# Shaping a nanobody against a DUF2188 domain

The target is a DUF2188 domain-containing protein from Salinisphaera, and its sequence here may cover just one domain.

Target sequence: MSPAEFPEPEVAFWVHETHRLASGGSLTTFAAGPFDQPEEAKQARQQLHAAEPGRNLHCAEHRIYE

The binder is a 125-residue nanobody, numbered sequentially along its chain rather than by an antibody scheme.

Starting design: QVQLVESGGGSVQAGGSLRLSCAASGQTRGISILGWFRQAPGKEREGVAALITPGGQTYYADSVKGRFTVSLDNAKNTVYLQMNSLKPEDTALYYCAAGRRFIGPPLDEGNYDYWGQGTQVTVSA

The predicted pose of the binder on its target:
């Protein structure tokens, strides 16, 4: 059966970190994840921020389908 | 359930090289972090190298940076640790580990759900 009437494909949520480079560019890396719900990623971001407030962390949505 | 099997350990003279392999099998979909750990007799197990499967980011302990390289062959579900310029202090039982999610430092054991049996690396002067 096609799931045409069902929800969109699954997504995952990650916490990303942006690193400022000496050259003026940036590099983005994964800092935590994957999570099933955006609230989990937000809580993980808060936890990481509390441990190291200087980190440039943000939540992002990623499509899970393999 | 994921099975991890290490191989490639052995004895080598200081300055030499070894390549460890870790074959992953079972329910490997959803593994997001792969790591190598080591434990010398009488010491705590320590993180050596890690790879985040999305994007391929790598992390290394300071003691191995520039000498060790972790990599992944997705087609074979096999992670490698290339160890160059080996020193006697690298002597340890090396474990492959895998986790489905991680929070915090990639070399923290707490991020890993599955562990191999270990392969011995011995480096003689």

The site on the target combines strand residues W14, F30, A31, A32 and H62, loop residues G33, P34 and F35, and helix residues A44, Q47 and L48. All structures and outcomes below are computed, and none has been tested in an experiment.

Each round mutates the parent sequence, the best design so far. Mutations always refer to the binder, whose binding loops are CDR1, CDR2 and CDR3.

## CDR3 and its surroundings

Problem 1. In the binder, CDR1's R29 forms a salt bridge with target E66, and CDR2's Q57 rests on target T29. In CDR3, I103 packs against target A32 and F35, while G104 grazes target A31 and L48. What follows from R29Y, Q57L, I103F and G104L?

Solution. The variant comes out far behind in the prediction, with no reliable placement on the target. The lost charge or two enlarged CDR3 residues could be responsible, but their effects cannot be separated.

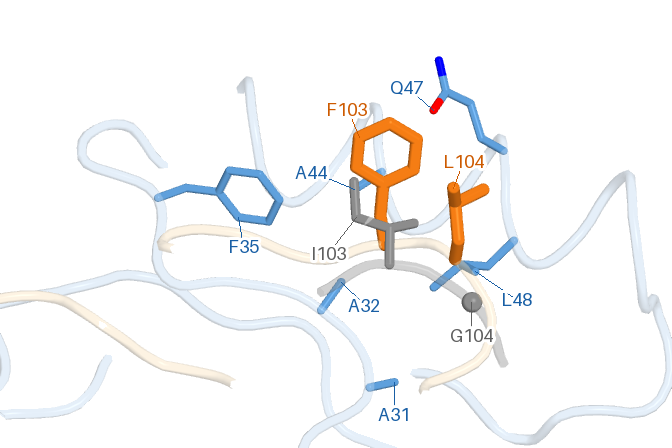
I103F and G104L near target A31, A32, F35 and L48, with old side chains gray, new ones orange and target residues blue. Only one of the repeated predictions is pictured each time, with dashes for its possible hydrogen bonds; the text goes by what most predictions agree on, which may be fewer bonds.

Problem 2. Binder Y59, in CDR2, brushes target T29 and F30, and R100, in CDR3, brushes target G33 and P34. Binder R101 hydrogen-bonds to the target's P34 backbone, packs on its F35 and pairs with its E40. With I103 still against target A32 and F35, how do Y59H, R100V, R101N and I103F fare?

Solution. Predicted affinity decreases sharply, and the binding arrangement is uncertain. I103F appears in both rounds so far, which suggests crowding by its ring without establishing it.

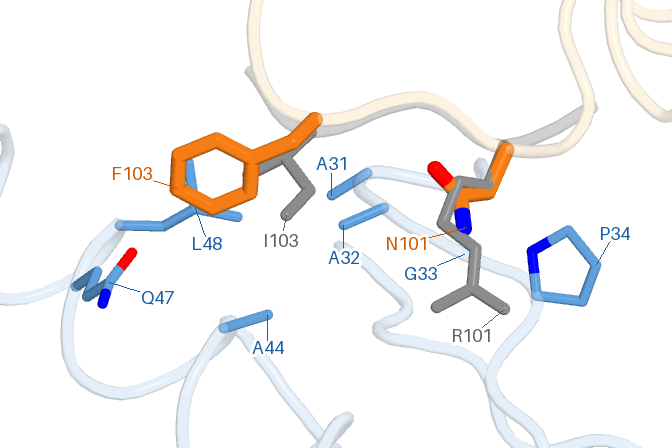
I103F and R101N near target A32, G33, P34, A44 and L48.

Problem 3. What does R101W do alone, replacing the arginine that touches target P34, F35 and E40?

Solution. It ranks worse and yields no dependable pose. Tryptophan cannot form the salt bridge, and its broad, rigid ring may fit poorly beside the target loop.

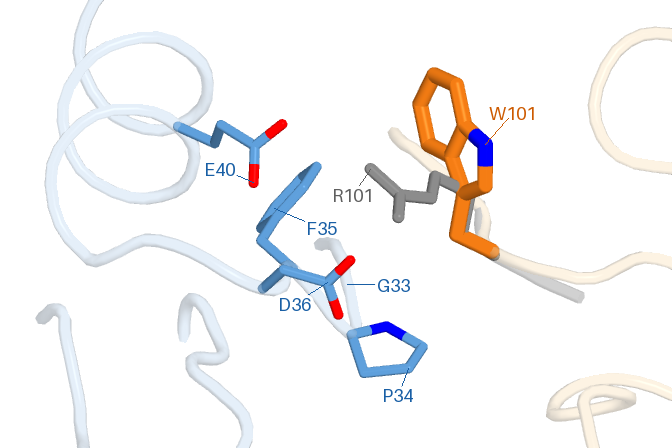
R101W near target P34, F35 and E40.

Problem 4. Binder F102, in CDR3, lies against target W14, F30, A31 and A32, and its backbone hydrogen-bonds to that of target G33. Binder Y59 and G104 make only glancing contacts. What about Y59G, F102L and G104S?

Solution. The calculation strongly disfavors them and cannot place the binder with confidence. Leucine is hydrophobic but lacks a flat aromatic face, a plausible cost that remains entangled with the other mutations.

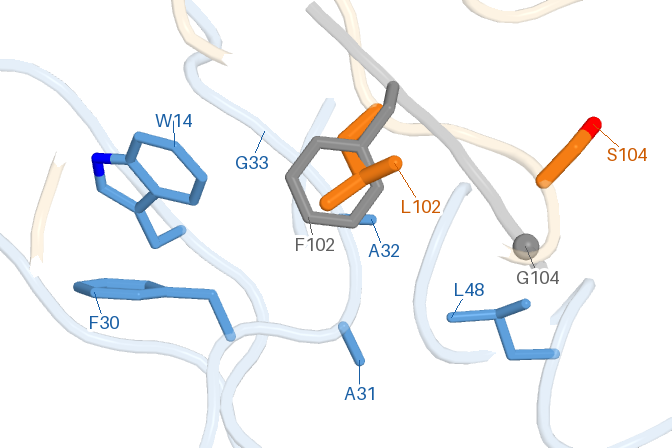
F102L and G104S, overlaid on the earlier pose, near target W14, F30, A31 and L48.

Problem 5. Binder P54, in CDR2, sits against target W14 and F30. How does P54M fare with Y59A, R101E and F102G, which replace a light contact with target T29 and F30, the partner of target E40, and the ring on the target strands?

Solution. The set is predicted to impair binding severely, leaving no trustworthy pose. Glycine removes the ring's packing and glutamate may repel target E40, so several causes are possible.

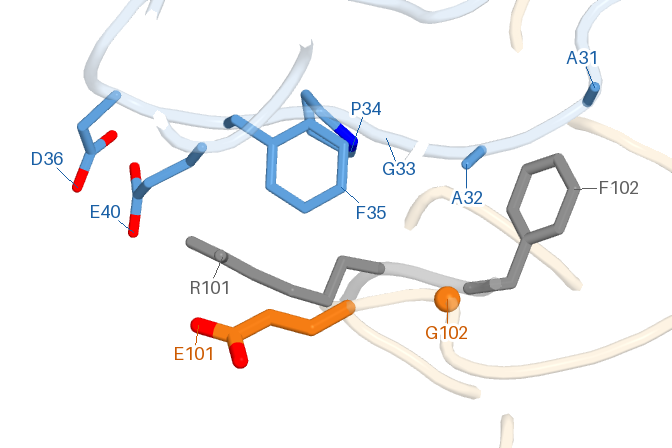
F102G and R101E, overlaid on the earlier pose, near target A32, P34, F35 and E40.

## CDR1, CDR2 and the target strands

Problem 6. In CDR1, S32 touches target W14 and I33 has no lasting target contact. Binder P54 meets target W14 and F30. What happens with S32A, I33L and P54E?

Solution. Predicted affinity increases greatly, and this variant becomes the parent sequence. Binder A32 now packs on target P34, E54 keeps the contacts with target W14 and F30, and L33 stays off the target. Unchanged binder G104 gains a backbone hydrogen bond with target A31. The loops may be settling closer against the strand, though no single mutation can take the credit.

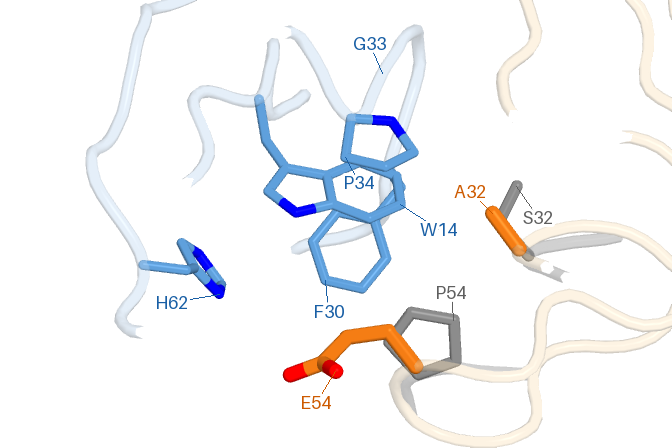
P54E and S32A near target W14, F30 and P34.

Problem 7. Binder R29 now only skims target E66, E54 and F102 both lean on target W14 and F30, and G104 bonds to target A31. Where do R29E, E54L, F102I and G104N lead?

Solution. The variant ranks far worse, with no credible docking. Both CDR3 mutations alter residues that pair with the target backbone, so they are reasonable suspects.

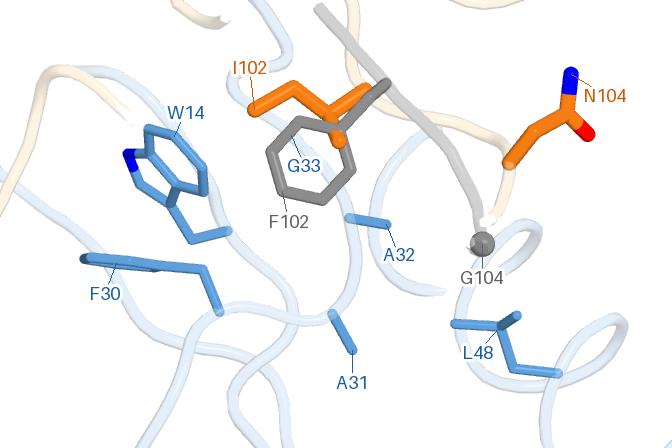
F102I and G104N, overlaid on the earlier pose, near target W14, F30, A31 and G33.

Problem 8. Binder T53, in CDR2, makes no consistent contact with the target. What is the effect of T53K?

Solution. It comes out ahead in the prediction and joins the parent sequence. K53 makes no consistent contact either, so the contacts do not explain the gain.

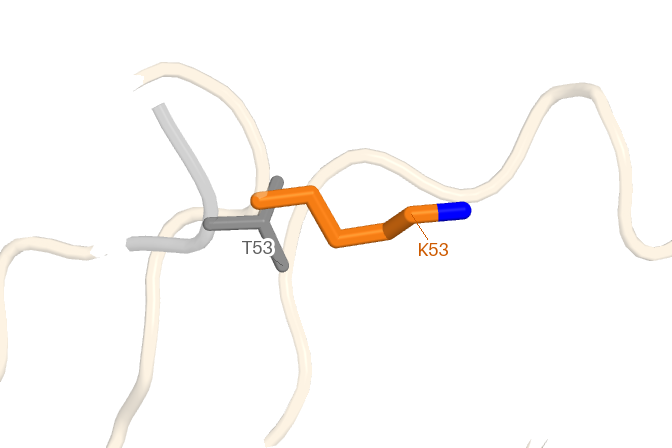
T53K, with no target residue close enough to be drawn.

Problem 9. Binder G30, in CDR1, also lacks a regular partner on the target. How does G30S compare?

Solution. Predicted affinity is essentially unchanged, and the parent sequence stays. Serine likewise finds no partner, and the loop apparently tolerates a small side chain here.

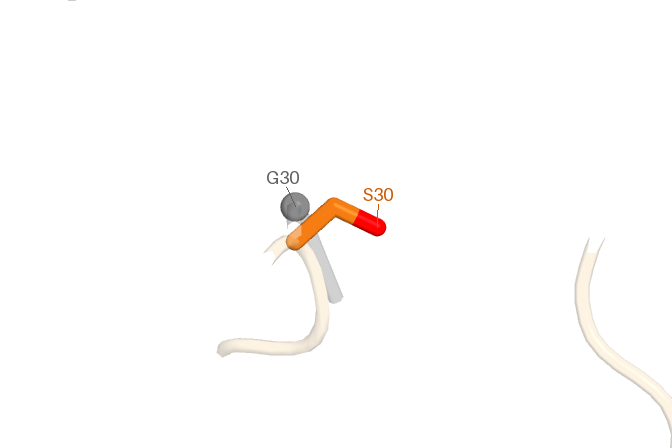
G30S, with no target residue near enough to show.

## CDR3 along the target strand and loop

Problem 10. Binder G104 shares a backbone hydrogen bond with target A31. What does G104N do by itself?

Solution. It is strongly disfavored by the calculation. N104 keeps the bond and adds packing on target A31, but neighboring binder I103 loses its contact with target F35. Glycine probably allows a close approach or backbone shape that a side chain disturbs, which fits the poor showing of the earlier leucine and serine variants. An added contact need not mean a better design.

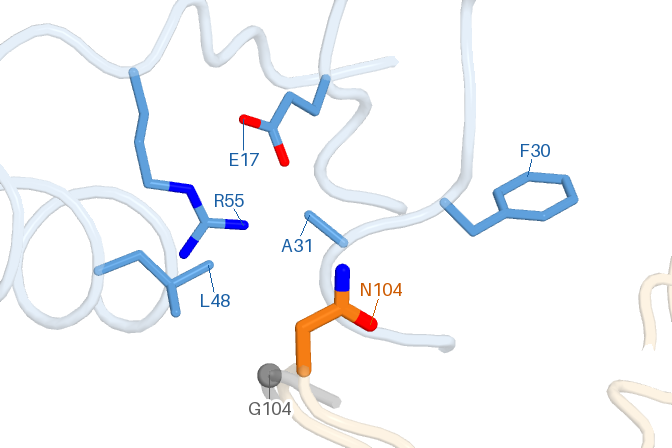
G104N near target F30, A31 and L48.

Problem 11. Binder F102 covers target W14, F30, A31 and A32 and bonds to the target's G33 backbone. What is the result of F102I alone?

Solution. Predicted affinity falls steeply, and no convincing pose remains. Hydrophobicity alone seems insufficient: branched isoleucine probably cannot cover this aromatic and alanine surface as a flat ring does.

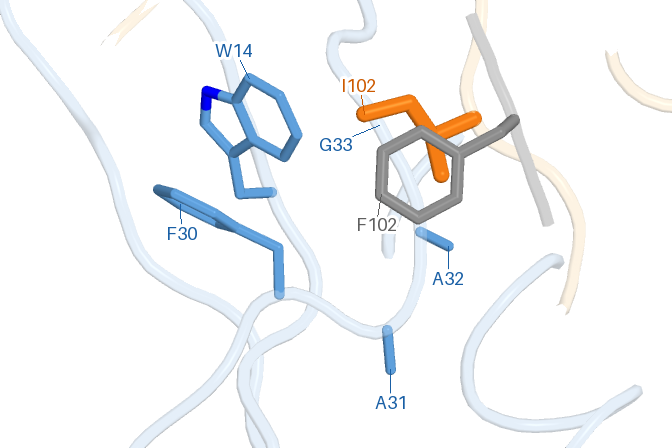
F102I, overlaid on the earlier pose, near target W14, F30, A31, A32 and G33.

Problem 12. Binder R101 now packs on target P34 and F35 and retains its salt bridge with target E40. How does R101Q fare?

Solution. It ranks about level with the parent sequence and is not kept. Q101 loses the salt bridge but packs on target F35 and hydrogen-bonds to the target's P34 backbone. The charge thus looks dispensable, which makes size or shape the likelier trouble with tryptophan.

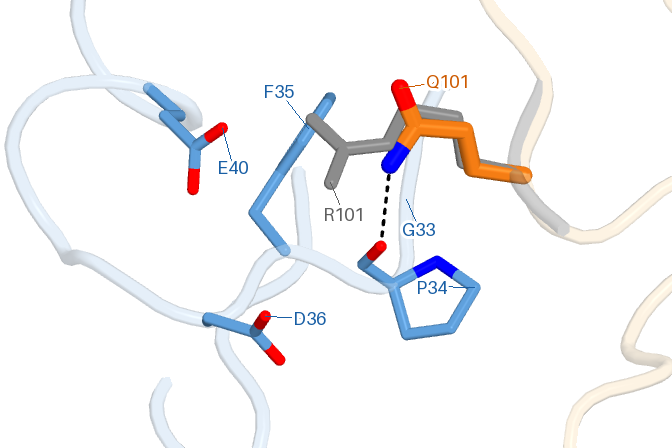
R101Q near target P34, F35 and E40.

Problem 13. Binder Y59 lightly touches target T29 and F30, R101 lies along the target loop, and F102 and G104 bond to target G33 and A31. What comes of Y59N, R101Y, F102G and G104N?

Solution. The combination falls far behind in the prediction and has no well-defined pose. G104N is costly even alone, and removing the F102 ring probably adds to the damage. Little can be concluded about the other two mutations.

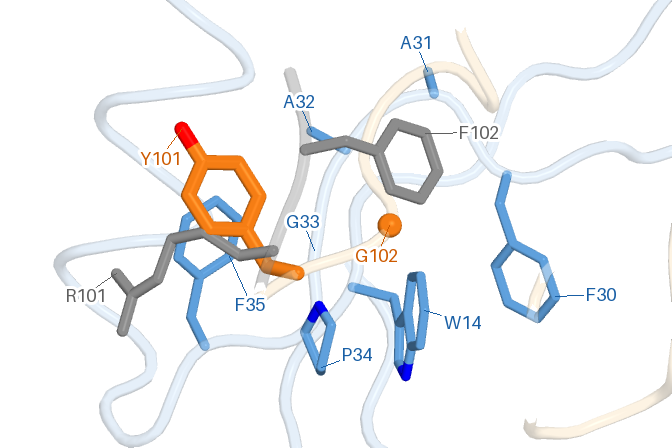
R101Y and F102G, overlaid on the earlier pose, near target W14, F30, P34 and F35.

## The three loops together

Problem 14. Binder Q57 rests on target T29, and R101 meets target P34, F35 and E40. Neither G30 nor CDR3's D108 holds a target contact. What do G30S, Q57F, R101N and D108S do?

Solution. They are predicted to improve binding, and all four enter the parent sequence. F57 packs on target F30, while N101 fits against target G33, P34 and F35 with no salt bridge. S30 and S108 stay clear of the target, and binder I52 loses a contact with target W14. Aromatic packing and a compact amide are plausible contributors, but neither is isolated. R101N also appeared in round 2, a reminder that a losing set can contain a tolerable mutation.

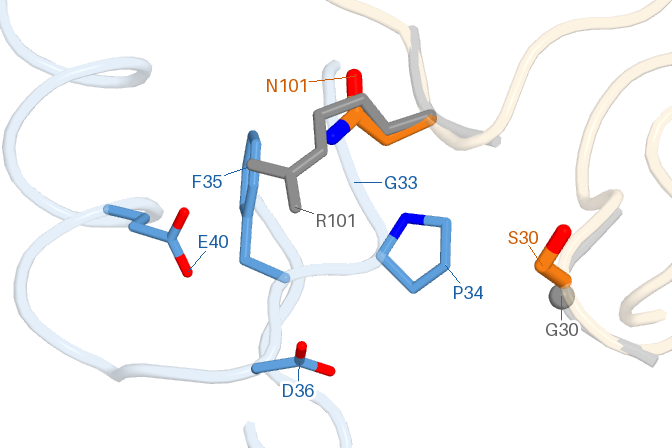
R101N and G30S, with target G33, P34, F35 and E40 drawn.

Problem 15. Binder A32 packs on target P34, E54 lies on target W14 and F30, R100 grazes target P34, and CDR3's P105 has no stable contact. How do A32S, E54R, R100K and P105D compare?

Solution. The variant ranks worse and is set aside. R54 forms a salt bridge with target D36, hydrogen-bonds to the target's V11 backbone and packs on its P34 and I64. S32 keeps target P34, K100 skims target E40, and D105 finds no partner.

Elsewhere, binder I52 trades target F30 for W14 and P34, F57 gains target W14, and I103 loses target F35. The binder appears to shift, and the new polar bonds may not repay the lost hydrophobic packing.

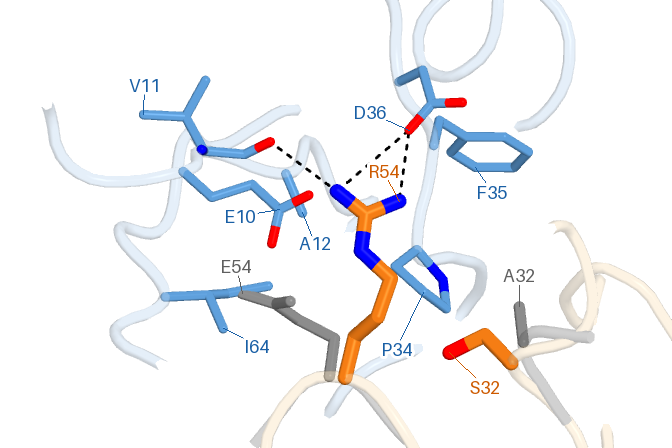
E54R and A32S, with the old binder overlaid on the new pose, near target V11, P34, D36 and I64.

Problem 16. Binder I52, in CDR2, packs on target F30, E54 on target W14 and F30, and R100 only lightly on target P34. Binder F102 spans target W14 and F30 through G33. What about I52L, E54D, R100Y and F102L?

Solution. The calculation heavily disfavors this variant and gives no reliable placement. Losing the F102 ring is the leading suspect, as with every replacement there, although the other mutations may contribute.

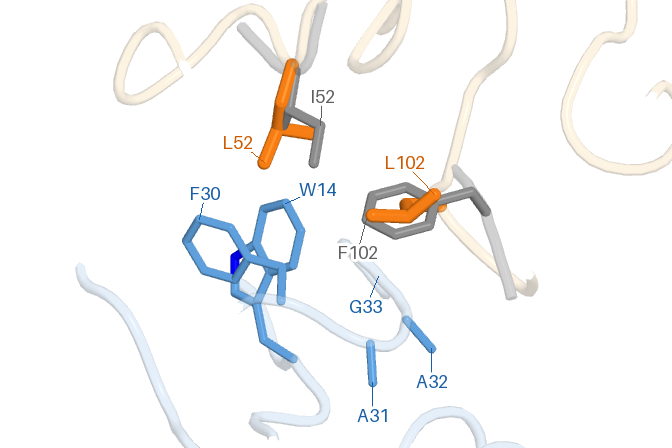
F102L and I52L, overlaid on the earlier pose, near target W14, F30, A31 and A32.

## What the target wants

The best design comes from round 14 and carries G30S, S32A, I33L, T53K, P54E, Q57F, R101N and D108S. It ranks far better than the start, with a confidently predicted interface.

Final design: QVQLVESGGGSVQAGGSLRLSCAASGQTRSIALLGWFRQAPGKEREGVAALIKEGGFTYYADSVKGRFTVSLDNAKNTVYLQMNSLKPEDTALYYCAAGRNFIGPPLSEGNYDYWGQGTQVTVSA

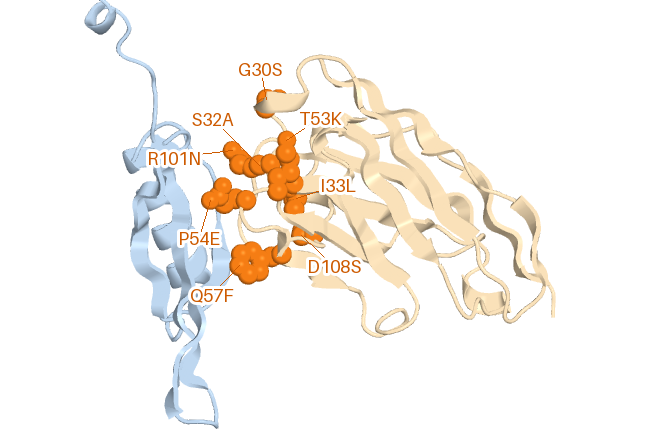
The final complex, with the target pale blue, the binder pale orange and side chains that differ from the start as orange spheres.

The predictions favor an interface carried by CDR3. Binder position 102 wants a flat aromatic side chain over target W14 and F30, with its backbone bonded to target G33. Position 104 wants glycine, bonded to target A31. Between them, hydrophobic I103 meets target A32, F35, A44 and L48, although it is never mutated alone. Position 101 accepts arginine or a neutral amide against the target loop.

Around this core, the favored design places binder I52, E54 and F57 against target F30, with E54 also on target W14, and a small binder A32 on target P34. These choices are supported only in combination, whereas K53 helps alone for reasons the contacts leave open.

The predictions argue against removing the ring at binder position 102, adding a side chain at 104 or placing tryptophan at 101. They also counsel against gaining salt bridges at the expense of packing on target F30 and F35.